Scientist: The target is 2,3-bisphosphoglycerate-dependent phosphoglycerate mutase from Rhodobacterales.

Target sequence: MKRLILMRHAKSDWSGASLNDHDRSLNARGRSSAHALGDWLRQEGLIPDEVLCSSATRTRETLTLLALPEGIETSFARKLYLASMDEILVQLQRAQGDTVLVLGHNPGIGMCADAIVTAPPDHPQFMAYPTGATLVADFEIDDWSAVGWHRGKSAHFVVPREL

Starting minibinder: MSALLRKYKLKYHKHKGGSYSMEVYDLDDKLVAVFKSEGNKITPTIIEEITEDNIEDAAERFAVFAK

Predicted starting complex, target first:
């Protein structure tokens, strides 16, 4: 069995005049939300053994603020920056861990969440997939190379406002 | 249909100089926001009230278009 944690970065900062999008950082609420998401992951026993994170500053900052244990195999990939749902699946298919956290961006990550599960979670915010939205889905597979659409059983879905 | 597109219409433009813009209209065709890109920089201009969640979604859709 393999587990996916599919997380959209926390709320970002628009207070600057003109920003390089890749390097745009979290705002104060986003930082609080990322901390709360980290606490939730620890509370639920959802600590990943591998992280696939977009290279963008806002996804990196979200990851840092989750405060996960040290030593988790972590990559930062430009290919996950604003990735389509198909590109996210391709990157996931190359993962080696048993519990993999993917940190990325809408609309690709929300479309990926909807397409990868057998049935959507019964949550009013699932289709919106707002900043900090996190899906946990389980797959009856031995290797991530076998992951495909409509195969994941949703186990959790949360948004930061609920935490 | 995404939560954003249930409330807003997005109109994308590619300009002759290689710059991009996107206009955000509500369902009554009132202009709410404009996003402009020049190089790798995105500049939002907010004209009418719009939530931070909807700004974030619009911005990421625009960034994909202007990528």
């Amino acid at each position: 069995m393999k587990r996916l944690i599919l997380m959209r970065h926390a709320k970002s900062d628009w207070s600057g005049a003109s920003l390089n999008d890749h390097d745009r950082s979290l705002n104060a609420r986003g930082r609080s939300s990322a901390h709360a998401l980290g606490d939730w992951l620890r509370q639920e026993g959802l600590i990943p053994d591998e992280v696939l994170c977009s290279s963008a500053t806002r996804t990196r900052e979200t990851l840092t603020l989750l405060a996960l244990p040290e030593g988790i195999e972590t990559s930062f990939a430009r290919k996950l920056y604003l990735a389509s749902m198909d590109e996210i699946l391709v990157q996931l298919q190359r993962a080696q861990g048993d519990t993999v956290l993917v940190l990325g961006h809408n609309p690709g990550i929300g479309m990926c969440a909807d397409a990868i599960v057998t049935a959507p979670p019964d949550h009013p915010q699932f289709m919106a997939y707002p900043t900090g939205a996190t899906l946990v889905a389980d797959f009856e597979i031995d290797d991530w190379s076998a992951v495909g659409w409509h195969r994941g059983k949703s186990a959790h879905f949360v948004v930061p406002r609920e935490l | 249909m995404s939560a954003l597109l249930r409330k807003y219409k997005l109109k994308y433009h590619k300009h002759k100089g290689g710059s991009y813009s996107m206009e955000v209209y509500d369902l009554d065709d009132k202009l709410v926001a404009v996003f402009k890109s020049e190089g790798n920089k995105i500049t939002p201009t907010i004209i009418e009230e719009i939530t931070e969640d909807n700004i974030e979604d619009a911005a990421e859709r625009f960034a994909v278009f202007a990528k």

All structures and effects on binding here are computed, not measured.

What does p.Val64Thr do? In the binder's second helix, Val64 rests against target Leu82.

Colleague: Predicted binding is reduced, so the starting design remains the incumbent. Threonine only grazes Leu82. It resembles valine in shape, but its hydroxyl probably suits this hydrophobic neighbour less than a methyl does.

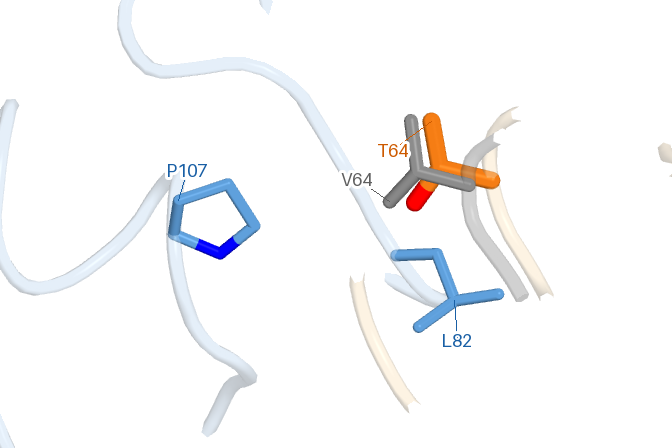
The p.Val64Thr change beside target Leu82 and Pro107, with the old side chain gray, the new one orange and target residues blue. Each close-up shows one of several predicted models, with close polar atoms joined by dashes; the text goes by what most predictions agree on, which may be fewer bonds.

Scientist: And p.Asn40Gly? This binder loop residue touches target Asn20 and shares a backbone hydrogen bond with target Asp21.

Colleague: Predicted binding is essentially unchanged, and the incumbent stays. The Asn20 contact goes, the backbone bond survives, and binder Ile42 reaches target Trp14. The asparagine side chain seems dispensable.

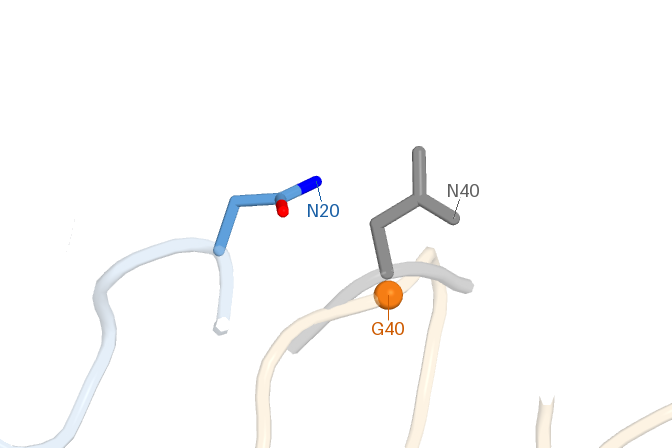
The p.Asn40Gly change beside target Asn20.

Scientist: What about p.Ile47Tyr + p.Ile55Leu + p.Glu60Asn? In the binder, Ile47 has no lasting target contact, while Ile55 meets target Trp14. Glu60 forms salt bridges with target Arg8 and Arg58, and hydrogen bonds with His9, His105 and the Asn106 backbone.

Colleague: That is a large predicted loss. Tyr47 stays off the target and Leu55 keeps Trp14. Asn60 hydrogen-bonds to Arg58 and Asn106 but loses the salt bridges and histidine contacts. The missing charge is the likeliest cause, though this variant cannot isolate it.

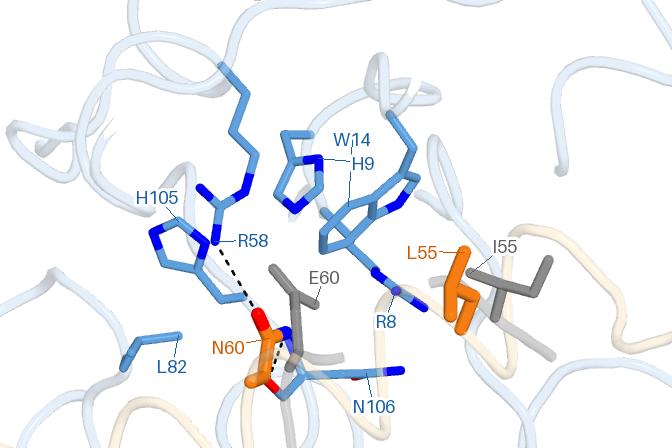
The p.Ile55Leu + p.Glu60Asn changes near target Arg8, Trp14, Arg58 and His105.

Scientist: Binder Asp57, in the second helix, pairs with target Arg8 and hydrogen-bonds to target Asn106. How does p.Asp57Pro fare?

Colleague: Computed binding drops sharply, and no reliable bound arrangement emerges. Proline removes the carboxylate and may also distort the helix.

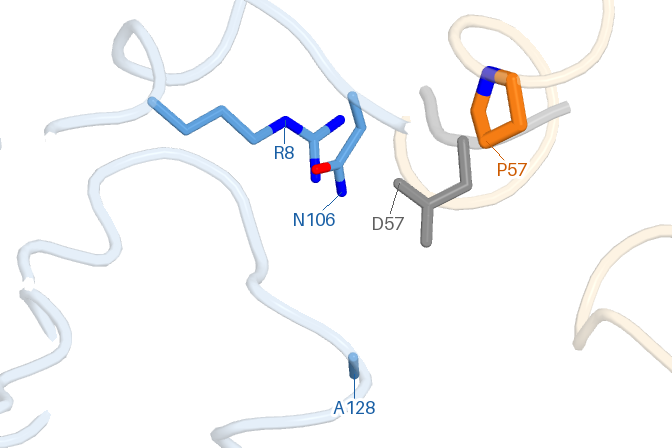
The p.Asp57Pro change near target Arg8 and Asn106.

Scientist: And p.Val64Gly, at the valine against target Leu82?

Colleague: Computed binding goes down. Glycine hardly reaches Leu82, and binder Asn40 loses its bond to target Asp21. Lost hydrophobic packing and a more flexible helix could both contribute.

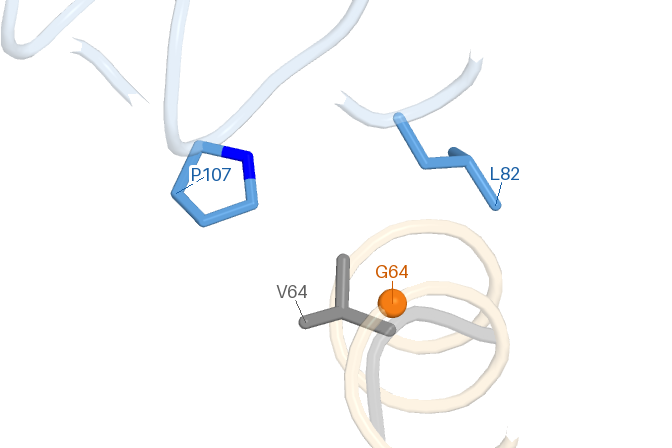
The p.Val64Gly change near target Leu82 and Pro107.

Scientist: What of p.Ile55Tyr + p.Glu60Tyr + p.Ala63Phe? These helix positions meet the target's Trp14, its arginine and histidine cluster, and its Leu82, respectively.

Colleague: Predicted binding is reduced, and the binder sits differently. Tyr55 meets target Asp21 and Arg24, Tyr60 lies against target Leu82, Ser84 and Pro107, and Phe63 touches target Tyr81 and Leu82. The aromatic packing apparently cannot replace the charged network.

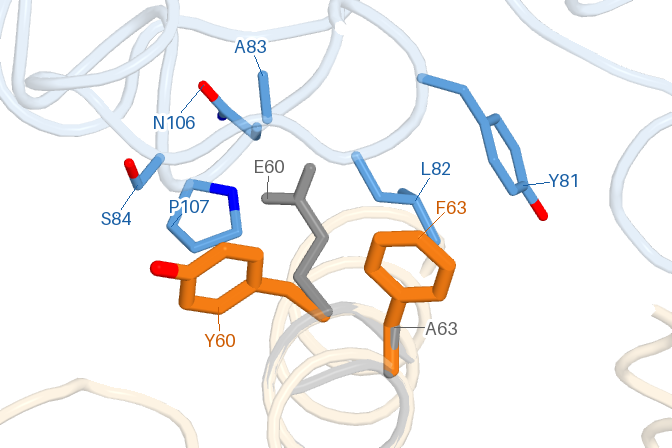
The p.Glu60Tyr + p.Ala63Phe changes near target Tyr81, Leu82 and Pro107, with the old binder laid onto the new pose.

Scientist: Take p.Pro44Thr + p.Glu52Phe + p.Arg61Phe. The original residues touch target Trp14, Lys11 and Pro107, in that order.

Colleague: The predicted loss is large. The binder cannot be placed with confidence, so contacts cannot show which change is responsible.

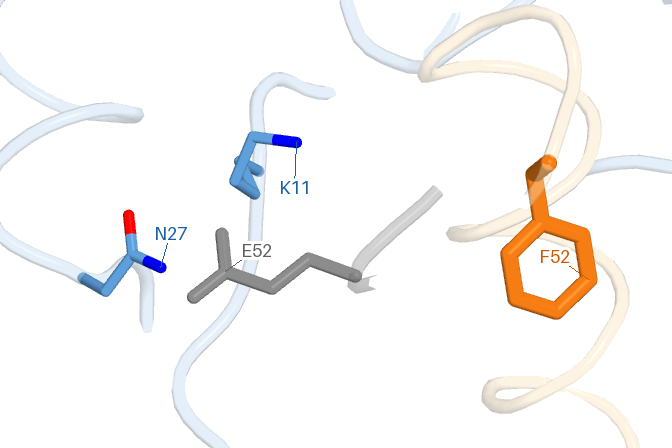
The p.Glu52Phe change near target Lys11 and Asn27, with the variant laid onto the earlier pose.

Scientist: Ile42, on the binder's fourth strand, leans on target Asp21. What happens with p.Ile42Gln?

Colleague: Computed binding falls steeply, leaving no trustworthy pose. Glutamine is more polar and less inclined to form strands, so it may unsettle the local packing.

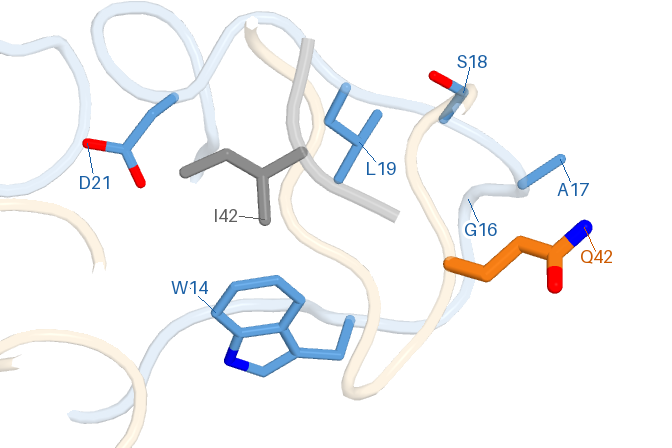
The p.Ile42Gln change near target Trp14 and Asp21, with the variant laid onto the earlier pose.

Scientist: And p.Ala59Thr + p.Arg61Val + p.Val64Leu? These helix residues contact target Trp14, Pro107 and Leu82, respectively.

Colleague: Predicted binding is reduced. Thr59 only brushes the target, Val61 has no steady partner, and Leu64 shifts to Pro107. Binder Pro44 also loses Trp14, and binder Ala63 loses Leu82. Looser packing at those hydrophobic spots may explain the result.

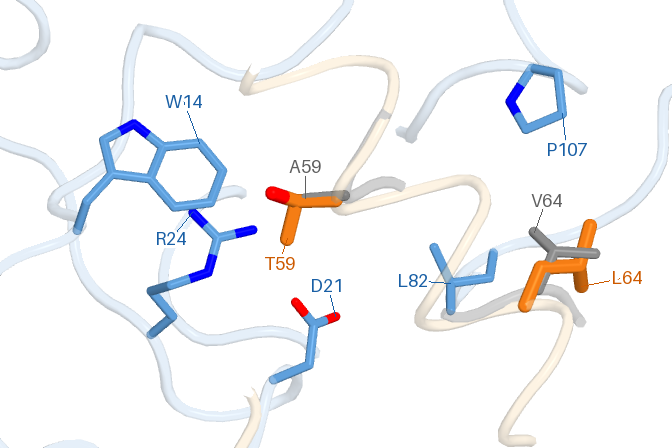
The p.Ala59Thr + p.Val64Leu changes near target Trp14, Leu82 and Pro107.

Scientist: How about p.Ile42Phe, at the strand position against target Asp21?

Colleague: Predicted binding holds about level, so the change is not kept. The ring touches target Trp14, Asn20 and Asp21, while binder Asn40 loses its backbone bond. Set beside glutamine, this suggests hydrophobicity matters more here than exact shape.

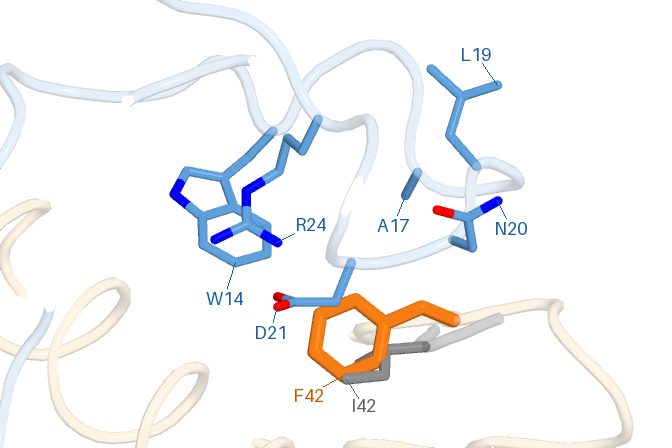
The p.Ile42Phe change near target Trp14, Asn20 and Asp21.

Scientist: Consider p.Pro44Leu + p.Asp57Asn + p.Arg61Val. The proline meets target Trp14, the aspartate target Arg8 and Asn106, and the arginine target Pro107.

Colleague: A large predicted loss follows, with no dependable pose. Asparagine cannot form a salt bridge with Arg8, a plausible cause, but the other changes may contribute.

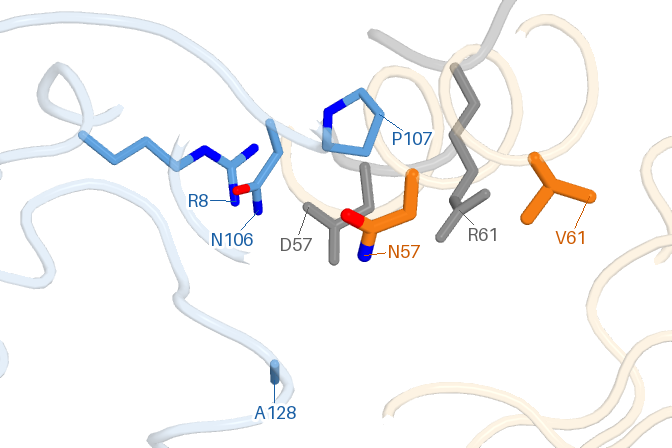
The p.Asp57Asn + p.Arg61Val changes near target Arg8, Asn106 and Pro107.

Scientist: What about p.Lys41Leu + p.Glu56Gln + p.Lys67Trp? Lys41 touches target Leu19, and Glu56 pairs with target Arg24 and hydrogen-bonds to target Ser12. Lys67 bonds to the backbone of target Leu82.

Colleague: Predicted binding is greatly reduced. Leu41 keeps Leu19 and Gln56 keeps Ser12, but the Arg24 salt bridge disappears, and Trp67 leaves Leu82 for target Asp21. Either lost polar link could matter.

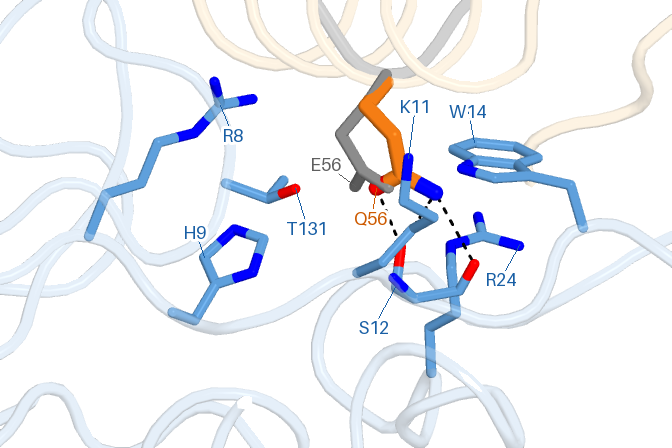
The p.Glu56Gln change near target Ser12, Arg24 and Thr131.

Scientist: And p.Asn40Leu + p.Asp53Glu + p.Glu60Gln? Asn40 meets target Asn20 and Asp21, Asp53 pairs with target Lys11, and Glu60 bridges target Arg8 and Arg58.

Colleague: Computed binding goes far down. Leu40 preserves the loop contacts, and Glu53 even adds target Arg8, Pro130 and Thr131. Gln60 still hydrogen-bonds to target His9 and Asn106 but has no salt bridges, which probably outweighs those additions.

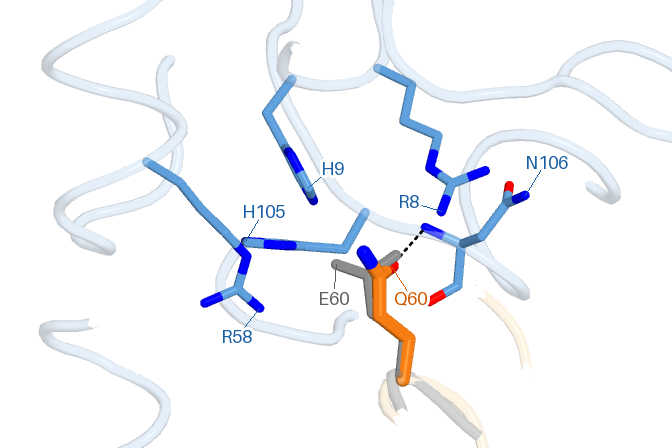
The p.Glu60Gln change near target Arg8, His9 and Arg58.

Scientist: What does p.Asp57Gln do, replacing the partner of target Arg8 and Asn106?

Colleague: It brings a large predicted loss and no credible placement. Glutamine suits helices, so helix distortion alone seems an unlikely explanation at this position. Proline, asparagine and glutamine all lack the negative charge.

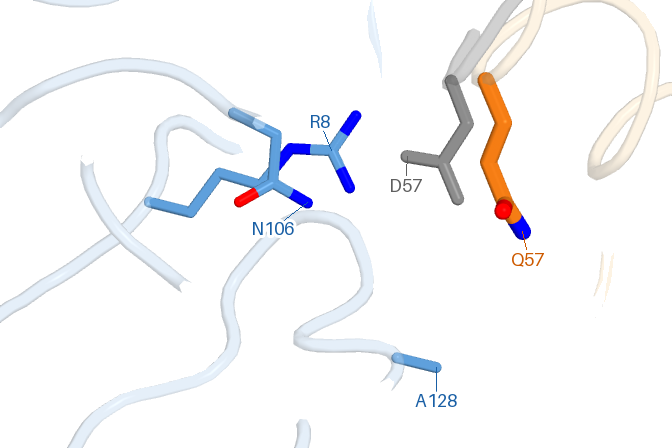
The p.Asp57Gln change near target Arg8 and Asn106.

Scientist: Leu4, in the binder's first helix, has no steady contact with the target. What about p.Leu4Phe?

Colleague: Predicted binding is improved, and this variant becomes the incumbent. Phe4 has no steady target partner either, but binder Glu52 gains a salt bridge with target Arg29. The ring might adjust the binder's internal packing, though the contacts do not establish that.

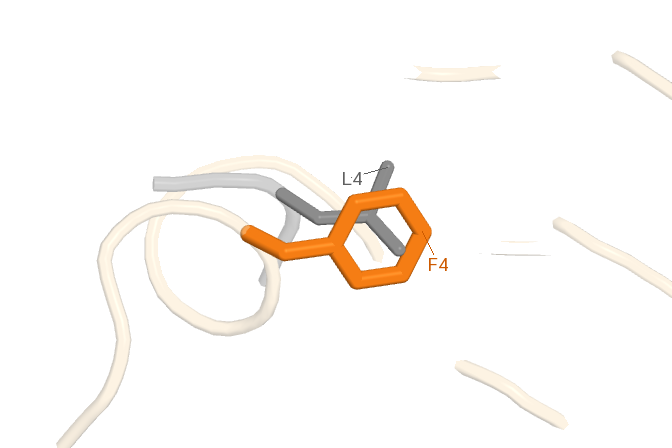
The p.Leu4Phe change, with no target residue close enough to draw.

Scientist: On that background, what of p.Ser37Leu + p.Asn40Gly + p.Ile55Leu? Ser37, on the third strand, lacks a lasting target contact, Asn40 bonds to the backbone of target Asp21, and Ile55 touches target Trp14.

Colleague: Computed binding goes up, and all three changes join the incumbent. Leu37 stays off the target, Gly40 and Leu55 keep the existing contacts, and binder Ile42 gains Trp14. That contact also appears with p.Asn40Gly alone, without a predicted gain, so the cause remains unclear.

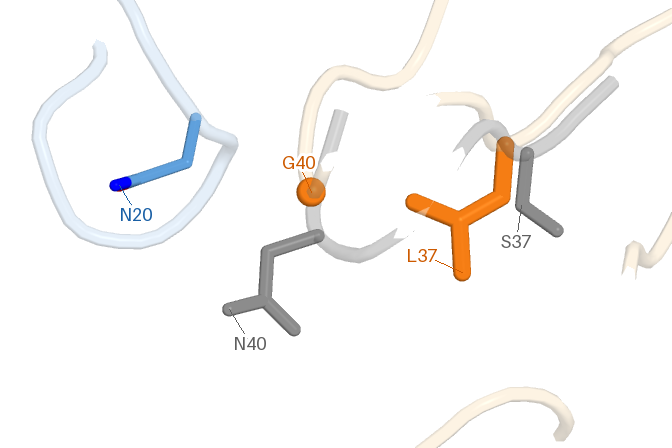
The p.Ser37Leu + p.Asn40Gly changes, with target Asn20.

Scientist: And p.Glu60Asn by itself? The incumbent's glutamate engages target Arg8, His9, Arg58, Leu82, His105 and Asn106.

Colleague: Predicted binding is sharply reduced, so the incumbent stands. Asn60 still touches Arg58, Leu82 and Asn106, but loses the salt bridges and histidine bonds. Binder Glu52 also loses target Arg29. This isolated change supports the inference that the basic pocket needs a carboxylate.

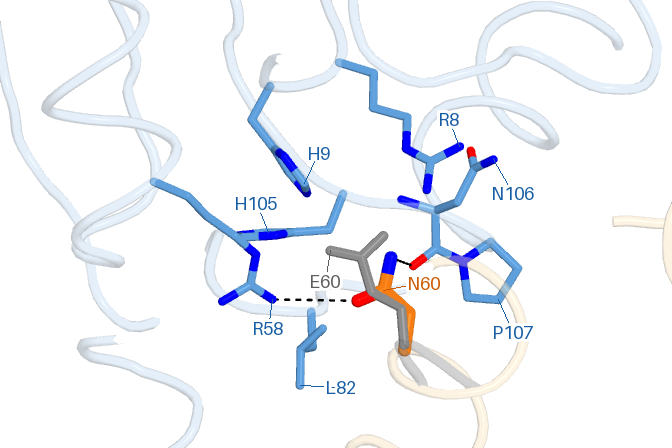
The p.Glu60Asn change near target Arg8, His9, Arg58 and His105.

Scientist: Which design comes out best overall?

Colleague: The one carrying p.Leu4Phe + p.Ser37Leu + p.Asn40Gly + p.Ile55Leu, which has a confidently modelled interface and a predicted gain over the start.

Final sequence: MSAFLRKYKLKYHKHKGGSYSMEVYDLDDKLVAVFKLEGGKITPTIIEEITEDNLEDAAERFAVFAK

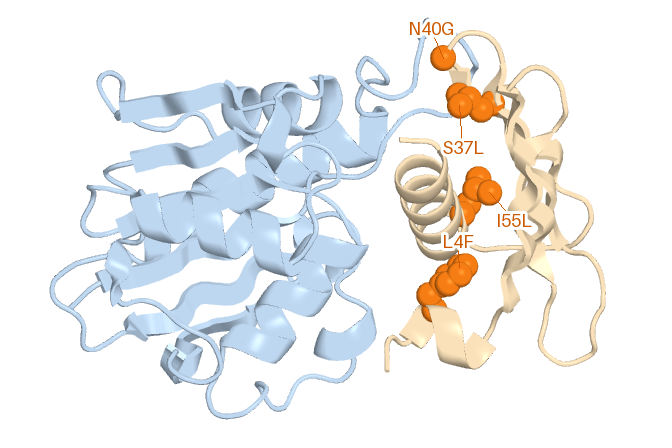
The final complex, with the target pale blue, the binder pale orange and side chains that differ from the start as orange spheres.

Scientist: So what does this target want from a binder?

Colleague: The predictions favor an acidic helix facing its basic pocket. Binder Asp57 pairs with target Arg8, and binder Glu60 with target Arg8 and Arg58. Binder Glu52, Asp53 and Glu56 add salt bridges to target Arg29, Lys11 and Arg24, respectively, though none is tested alone.

Around that centre, they favor hydrophobic packing: binder Ile42, Pro44, Leu55 and Ala59 against target Trp14, and binder Ala63 and Val64 against target Leu82. Binder position 42 accepts isoleucine or phenylalanine, while position 40 can bond through its backbone alone. Positions outside the interface, such as 4, are also worth varying.

They argue against neutral replacements at 57 or 60, even similar amides, against a polar side chain at 42, and against making Val64 smaller or more polar.